A phenylalanine sits among the helices of an archaeal ZapA cell division protein, with a histidine and a stretch of aliphatic side chains nearby. This surface is the target for a 69-residue minibinder. All structures and binding effects described here come from computation, and none has been measured.

The target sequence is: MEIQIKMVSAASEVFNYKKKNPIAIHEEIFQHVSDHIKEQRIRDGHIKLAMIAAAGKAFEIANKNPDLSEKEQLKQFVDHIPEILASIEED

The starting binder is: SSSPEVRKLIDEAEKALFNGRGLNEERLEKLIRKLEKALKENPGNPELREILSTARAGLKMFKRLFHDQ

Computed backbone of the complex, before any changes:
């Protein structure tokens, strides 16, 4: 599914950037992810919203689990995809 | 820890920022205003400071993706 693939790509950018830049502040991380999403040229507002929420969840996971590998962080992220999509659809 | 009202506000912000619940520009702006007021009333609360910083970054990201298209 395209939306899930885009969500994973956004989350992966958060995890990768934070691993490469461990002292990065919140704004730097979200700026990087913003640039990544803009490069994908997403026109669908629903997909954009899902990618924003994915970045937020990834940020939370990385903060709570800084010693997990990127692969392990992504595995935890994937488990949240259905919940995020359901939350976005309700609003 | 924080008062029940502050805890509820932080939980609301976390749901929007980390789960996409009610995630829109107006809601984020309202959340930020409420968080700013709560922090002014509780200036030593690190959890409020942290979530406010995240919310501000999230709103900026939202605006960049929906306004600059």
């Amino acid at each position: 599914m395209e939306i899930q693939i885009k969500m994973v790509s956004a989350a992966s950018e958060v995890f990768n950037y934070k691993k490469k830049n461990p002292i990065a502040i919140h704004e730097e991380i979200f700026q990087h992810v913003s640039d990544h999403i803009k490069e994908q040229r997403i026109r669908d507002g629903h997909i954009k919203l899902a990618m924003i929420a994915a970045a937020g969840k990834a940020f939370e996971i990385a903060n709570k689990n800084p010693d997990l590998s990127e692969k392990e962080q992504l595995k935890q992220f994937v488990d949240h995809i259905p919940e995020i999509l359901a939350s976005i659809e309700e609003d | 820890s924080s008062s029940p009202e502050v805890r509820k506000l932080i939980d609301e912000a976390e749901k929007a920022l980390f789960n996409g619940r009610g995630l829109n520009e107006e809601r984020l702006e309202k959340l930020i205003r409420k968080l700013e007021k709560a922090l002014k009333e509780n200036p030593g609360n690190p959890e409020l400071r942290e979530i406010l910083s995240t919310a501000r970054a999230g709103l900026k990201m939202f605006k960049r993706l929906f306004h600059d298209q």

The binder's third helix runs from target H26 and F30 to target L49 and I52, while its first helix meets target G56, K57 and E60. Each round makes substitutions in the current lead, the best binder so far.

What happens when E50R and L65F are made together? In the third helix, E50 hydrogen-bonds to target H26, and L65 rests against target S34, I37, K38 and I52. The pair is predicted to destabilize the complex greatly, and no reliable pose emerges. Charge reversal or crowding by the larger ring could each be responsible.

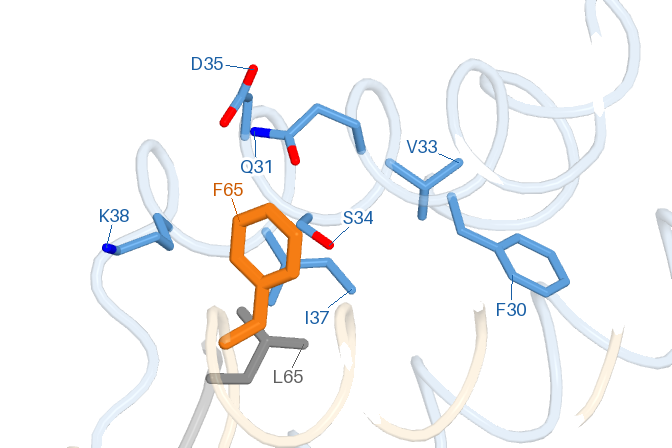
L65F is overlaid on the earlier pose, with the old side chain gray, the new one orange and target residues, including S34, I37 and K38, blue. Each close-up shows one of several predicted models, with close polar atoms joined by dashes; the text goes by what most predictions agree on, which may be fewer bonds.

How do L17G and G22A fare? L17, in the first helix, only grazes target A53, G56 and K57, while loop residue G22 has a backbone hydrogen bond with target D91. Computed binding goes down sharply, leaving the binder's placement uncertain. Glycine may loosen the helix, or alanine may restrict the loop.

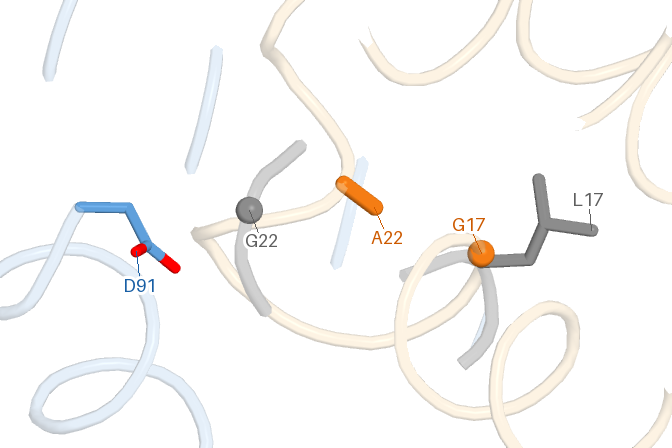
G22A and L17G are overlaid on the earlier pose, with target D91.

What does L17V do alone? The leucine has just those light contacts with target A53, G56 and K57. The modelled interaction gets much weaker. Valine still brushes A53 and G56, so the contacts explain little. Leucine may instead support the binder's own fold.

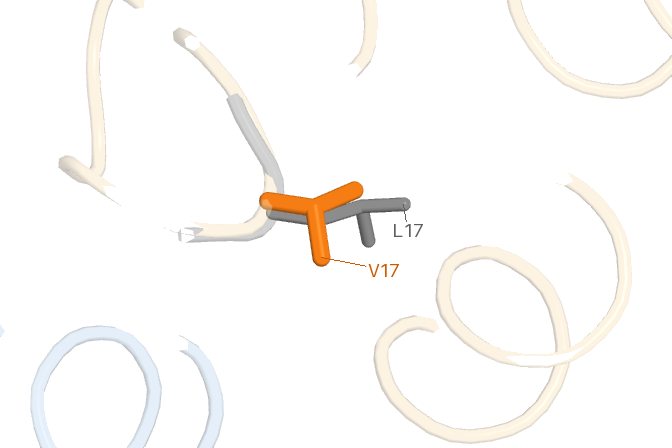
L17V is shown with no target residue close enough to draw.

What about N19G with S53A? N19 lies loosely against target A53, K57, E83, I84 and S87, and binder S53 hydrogen-bonds to target H26. This variant is far less likely to bind, by the model, and has no dependable pose. A more flexible first helix and the missing hydroxyl are both possible causes.

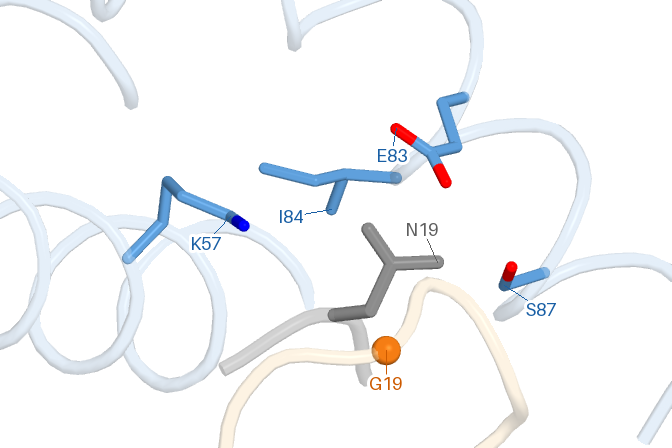
N19G is overlaid on the earlier pose near target K57, E83, I84 and S87.

How does the complex respond to L17A and F66R? L17 sits at the margin of the interface, whereas F66 lies against target G45, K48, L49 and I52. The change is computed to be highly unfavorable. With no trustworthy pose, one can only infer that a positive charge suits this largely nonpolar patch beside K48 poorly, or that losing L17 is again costly.

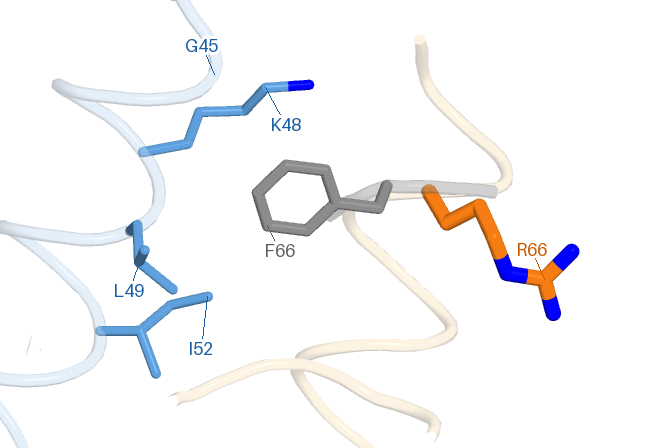
F66R is overlaid on the earlier pose beside target G45, K48, L49 and I52.

Does the hydroxyl added by F18Y matter? F18 lies across target G56, K57 and E60. The substitution is predicted to stabilize the complex, and this design becomes the current lead. Tyrosine keeps all three contacts, although binder S53 loses its hydrogen bond to target H26. A ring with a polar tip may suit the charged neighbors, but no new bond accounts for the gain.

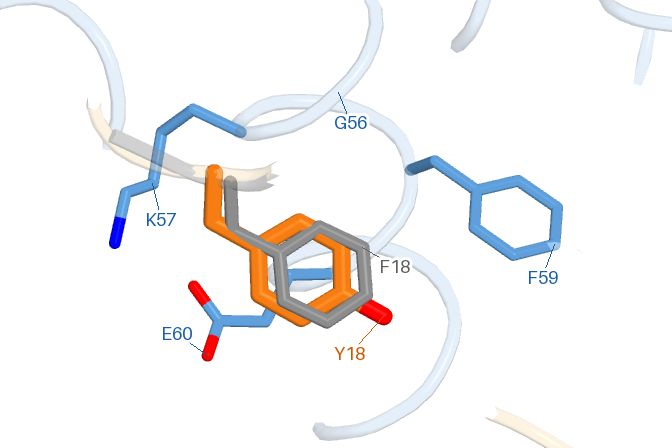
F18Y is shown with target G56, K57, F59 and E60.

What if L65F is paired with R21E? Loop residue R21 skims target S87 and D91, and L65 nestles among target S34, I37, K38 and I52. Computed binding drops steeply, with no convincing pose. Two setbacks now share L65F, suggesting limited room there, though neither isolates it. Glutamate might also be repelled by D91.

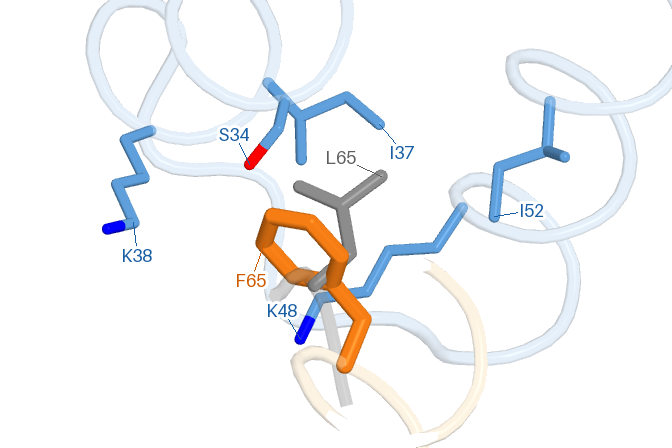
L65F is shown among target S34, I37, K38, K48 and I52.

What is the effect of L17K by itself? L17 scarcely reaches target A53, G56 and K57. By the model, binding becomes much less likely, and the binder cannot be placed with confidence. Since valine also does badly, this position seems to need leucine's shape as well as its hydrophobicity.

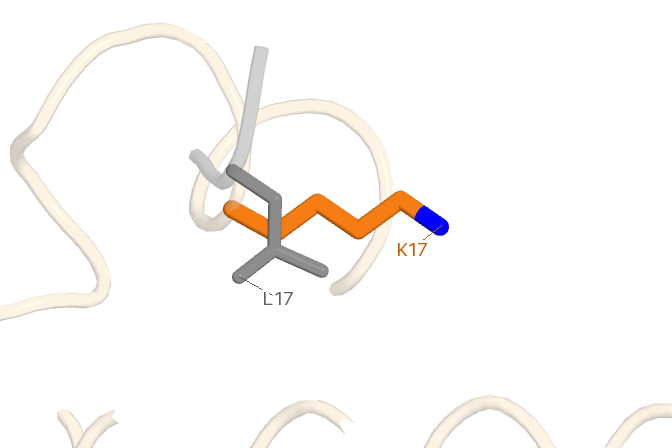
L17K is shown without target residues, none being near enough.

Where do Y18D and G20Y take the design? Y18 covers target G56, K57 and E60, and loop residue G20 lightly meets target A53, S87, I88 and D91. The modelled interaction weakens greatly, and no clear pose remains. Aspartate removes the ring and brings negative charge toward E60, while tyrosine may not fit where glycine does.

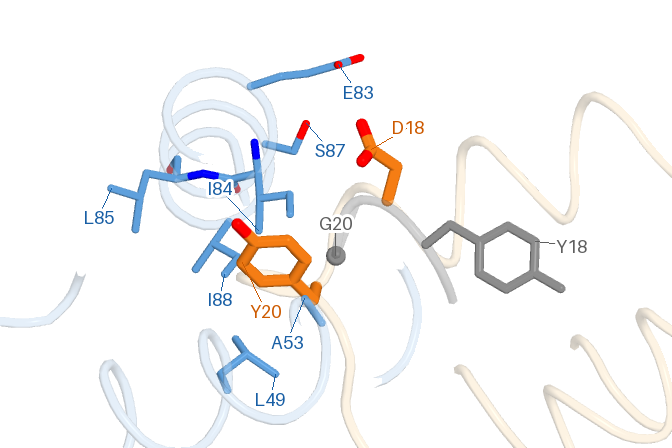
G20Y and Y18D are overlaid on the earlier pose, with target residues including L49, A53, S87 and I88.

What comes of G22N with S53L? G22 bonds through the backbone to target D91, and S53 leans on target H26. Computed binding goes up, and both substitutions enter the current lead. N22 keeps the bond and adds packing against D91, L53 rests on H26, and binder L23 gains contact with target A53. Either larger side chain could be improving the fit, despite two packing losses at binder T54 and L65.

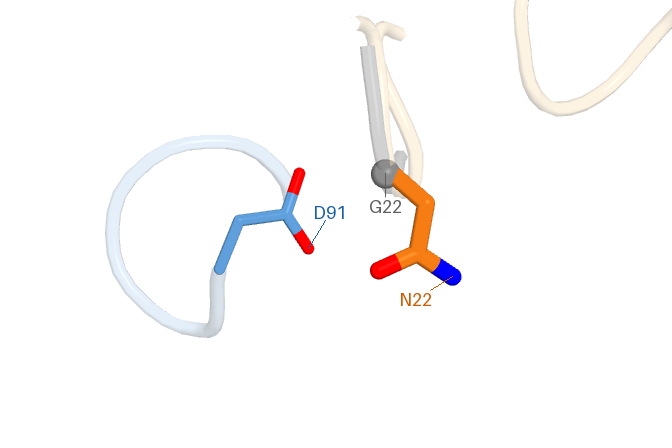
G22N is shown beside target D91.

How do L17I and L53A compare with that lead? L17 grazes target A53, G56 and K57, and binder L53 sits against target H26. The pair is computed to be strongly unfavorable. Both new residues keep those partners, but binder N22 loses its bond to target D91 and binder L23 leaves target A53. Isoleucine, branched near the backbone like valine, may disturb the first helix and loop, though the alanine could contribute.

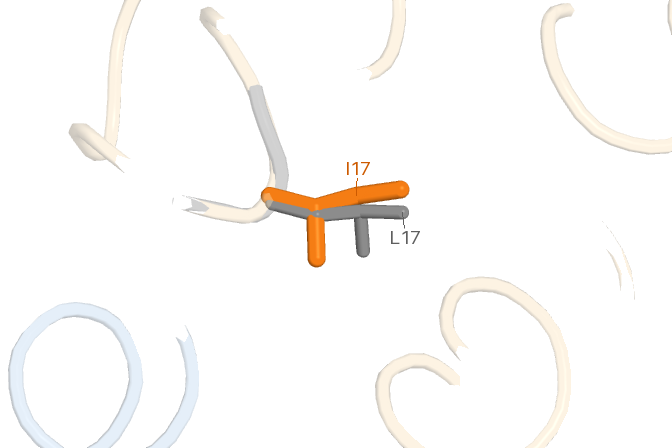
L17I is shown with no target residue in drawing range.

And L53Q together with F66W? L53 contacts target H26, while F66 meets target G45, K48 and I52. The modelled interaction gets weaker. Yet Q53 adds a hydrogen bond to H26, and W66 also reaches target L49. The contacts do not explain the decline, a reminder that extra contacts need not mean a better fit.

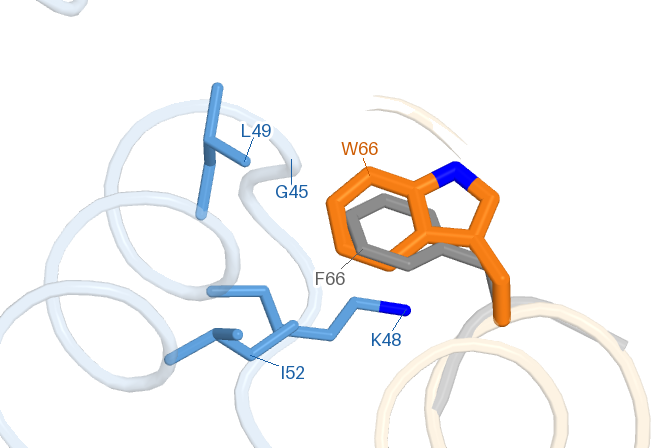
F66W is shown with target G45, K48, L49 and I52.

What does M61Y change? M61 tucks against target F30, V33, I52 and A55. It is predicted that the substitution destabilizes the complex severely. Tyrosine keeps F30 but trades the other partners for target E27, Q31 and S34, hydrogen-bonding to Q31. The rigid ring probably cannot enter the hydrophobic recess that flexible methionine fills.

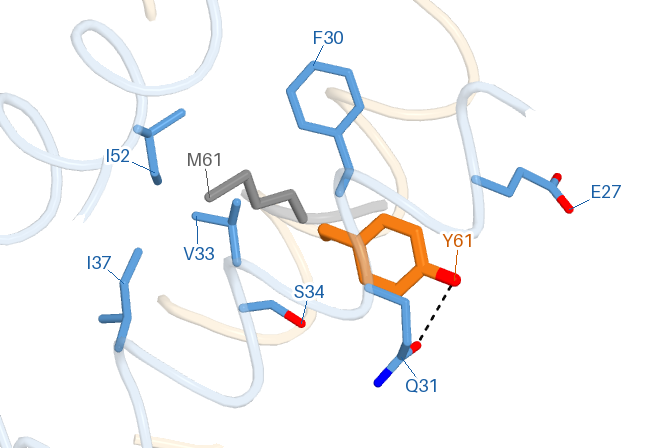
M61Y is shown with target residues including E27, F30, Q31, V33 and I52.

What follows from G58V and R64D? G58 hardly reaches target F30, while R64 forms a salt bridge with target E27 and a hydrogen bond with target Q31. The variant is more likely to bind, by the model, and becomes the current lead. V58 now packs against F30, as does binder T54, and binder K60 picks up a bond to Q31. D64 only brushes target Q31, S34 and K38. Better burial of F30 is a plausible reason, but so is removing a positive charge near K38.

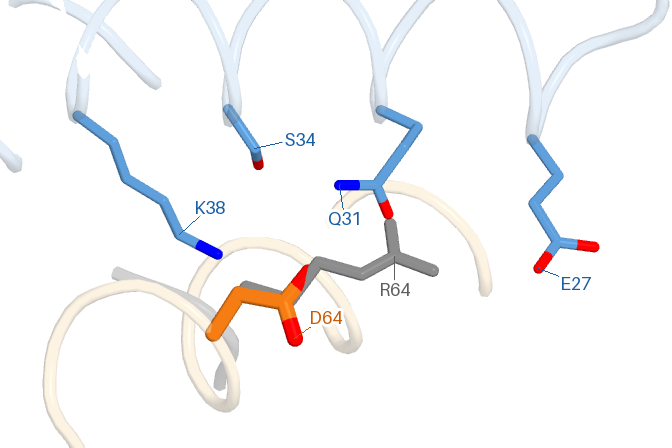
R64D is shown with target E27, Q31, S34 and K38.

How does the binder take Y18E and E50D? Y18 touches target G56 and E60 and has a backbone hydrogen bond with target K57, and E50 both bonds to and lies against target H26. Computed binding falls a long way. E18 forms a salt bridge with K57 but sits near the like charge of E60, while D50 keeps the hydrogen bond. Repulsion and the lost ring may outweigh the new bridge.

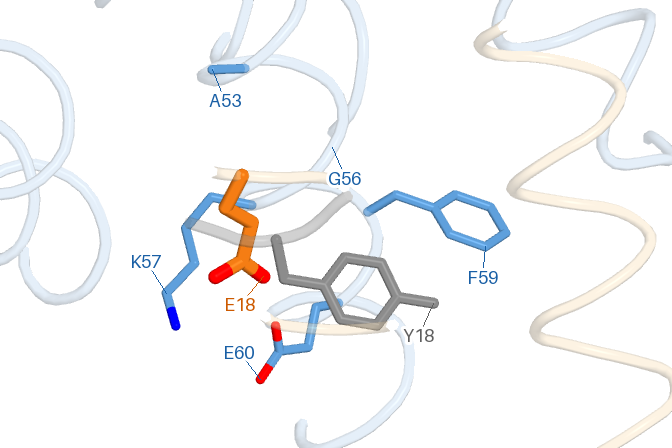
Y18E is shown with target A53, G56, K57, F59 and E60.

Does R21N make a difference? R21 makes only glancing contact with target E83 and S87. The modelled interaction is about as strong as before, and the current lead stays. N21 still skims S87, so arginine's length and charge appear to add little here.

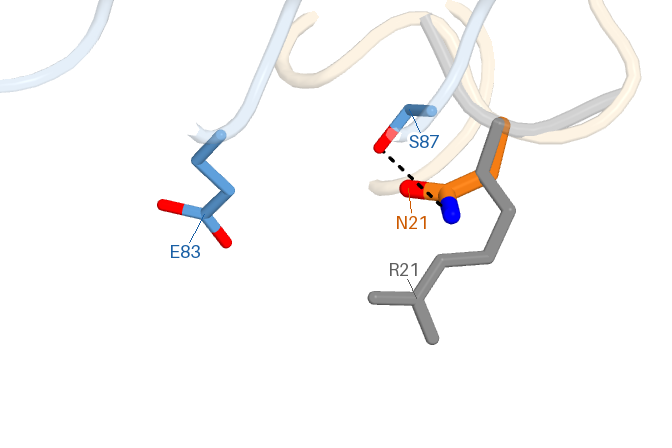
R21N is shown near target E83 and S87.

What does E50D do on its own? E50 offers target H26 both packing and a hydrogen bond. Computed binding is essentially unchanged, and the current lead keeps E50. The shorter D50 retains only the bond, which seems sufficient. This points to Y18E as the damaging half of the earlier pair.

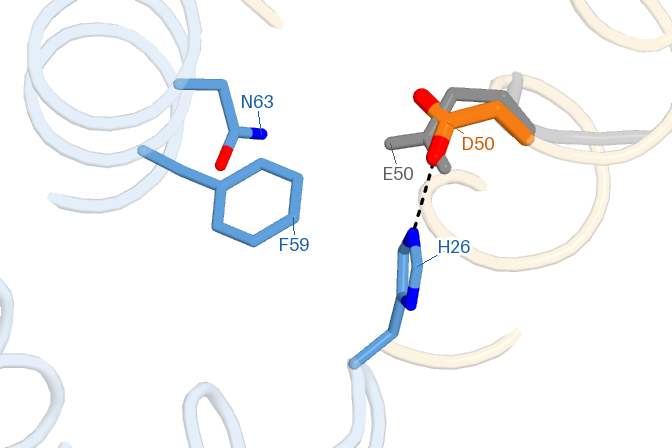
E50D is shown with target H26, F59 and N63.

How does F66T turn out? In the current lead, F66 rests on target G45 and K48. The substitution is computed to be unfavorable. Threonine makes no lasting target contact, probably because it is too short to cover the surface that G45 leaves open.

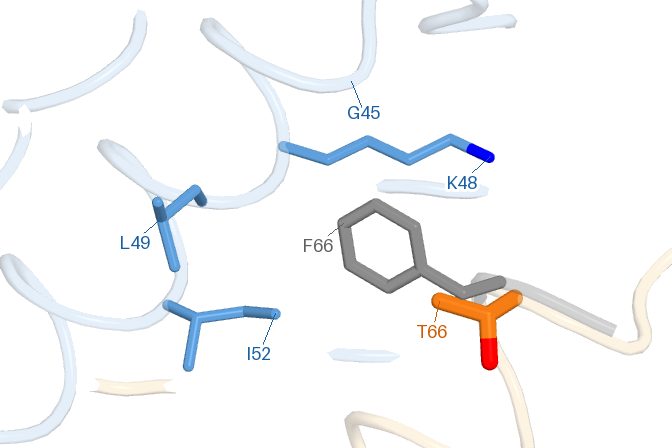
F66T is shown with target G45, K48, L49 and I52.

What happens when L17K accompanies V58F? L17 lightly touches target A53, G56 and K57, and V58 sits on target F30. The model makes this variant far less likely to bind. F58 extends from F30 to target I52 and G56, binder K17 stays marginal, and binder Y18 shifts its contacts. L17K alone is very damaging in an earlier round, so the effect of V58F remains unknown.

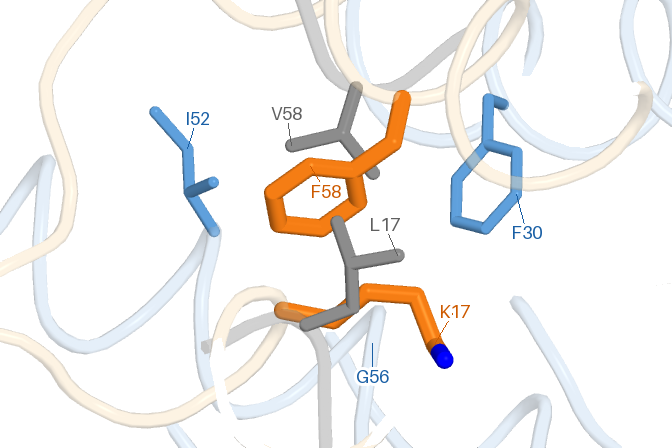
V58F and L17K are shown with target F30, I52 and G56.

The best design overall carries F18Y, G22N, S53L, G58V and R64D. It is predicted to bind far better than the starting binder, and its interface is modelled with confidence.

Its sequence is: SSSPEVRKLIDEAEKALYNGRNLNEERLEKLIRKLEKALKENPGNPELREILLTARAVLKMFKDLFHDQ

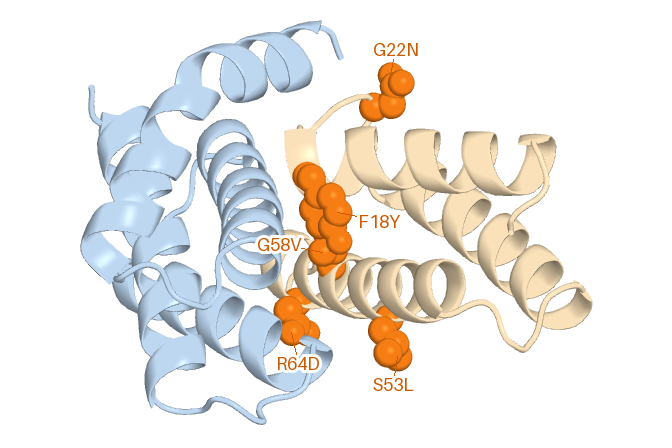
The whole final complex shows the target in pale blue, the binder in pale orange and the side chains that differ from the start as orange spheres.

So what does this target want from a binder? The predictions favor a helix with a fitted, mostly hydrophobic face. Binder T54, A57, V58 and a flexible M61 surround target F30, while binder F62, L65 and F66, helped by L23, cover the patch around target K48, L49 and I52. Polar contacts border this face: glutamate or aspartate at binder position 50 bonds to target H26, with binder L53 alongside, and binder K60 pairs with target E27 and Q31.

On the first helix, the predictions favor an aromatic residue at 18, tyrosine over phenylalanine, and leucine at 17 despite its slight contact with the target. Binder N19 supplies hydrogen bonds to target E83 and S87.

They argue against replacing binder L17, or placing an acid at 18, tyrosine at 61 or a short threonine at 66. Phenylalanine at 65, alanine at 53, and arginine or tryptophan at 66 also call for caution, though each appears only alongside another substitution.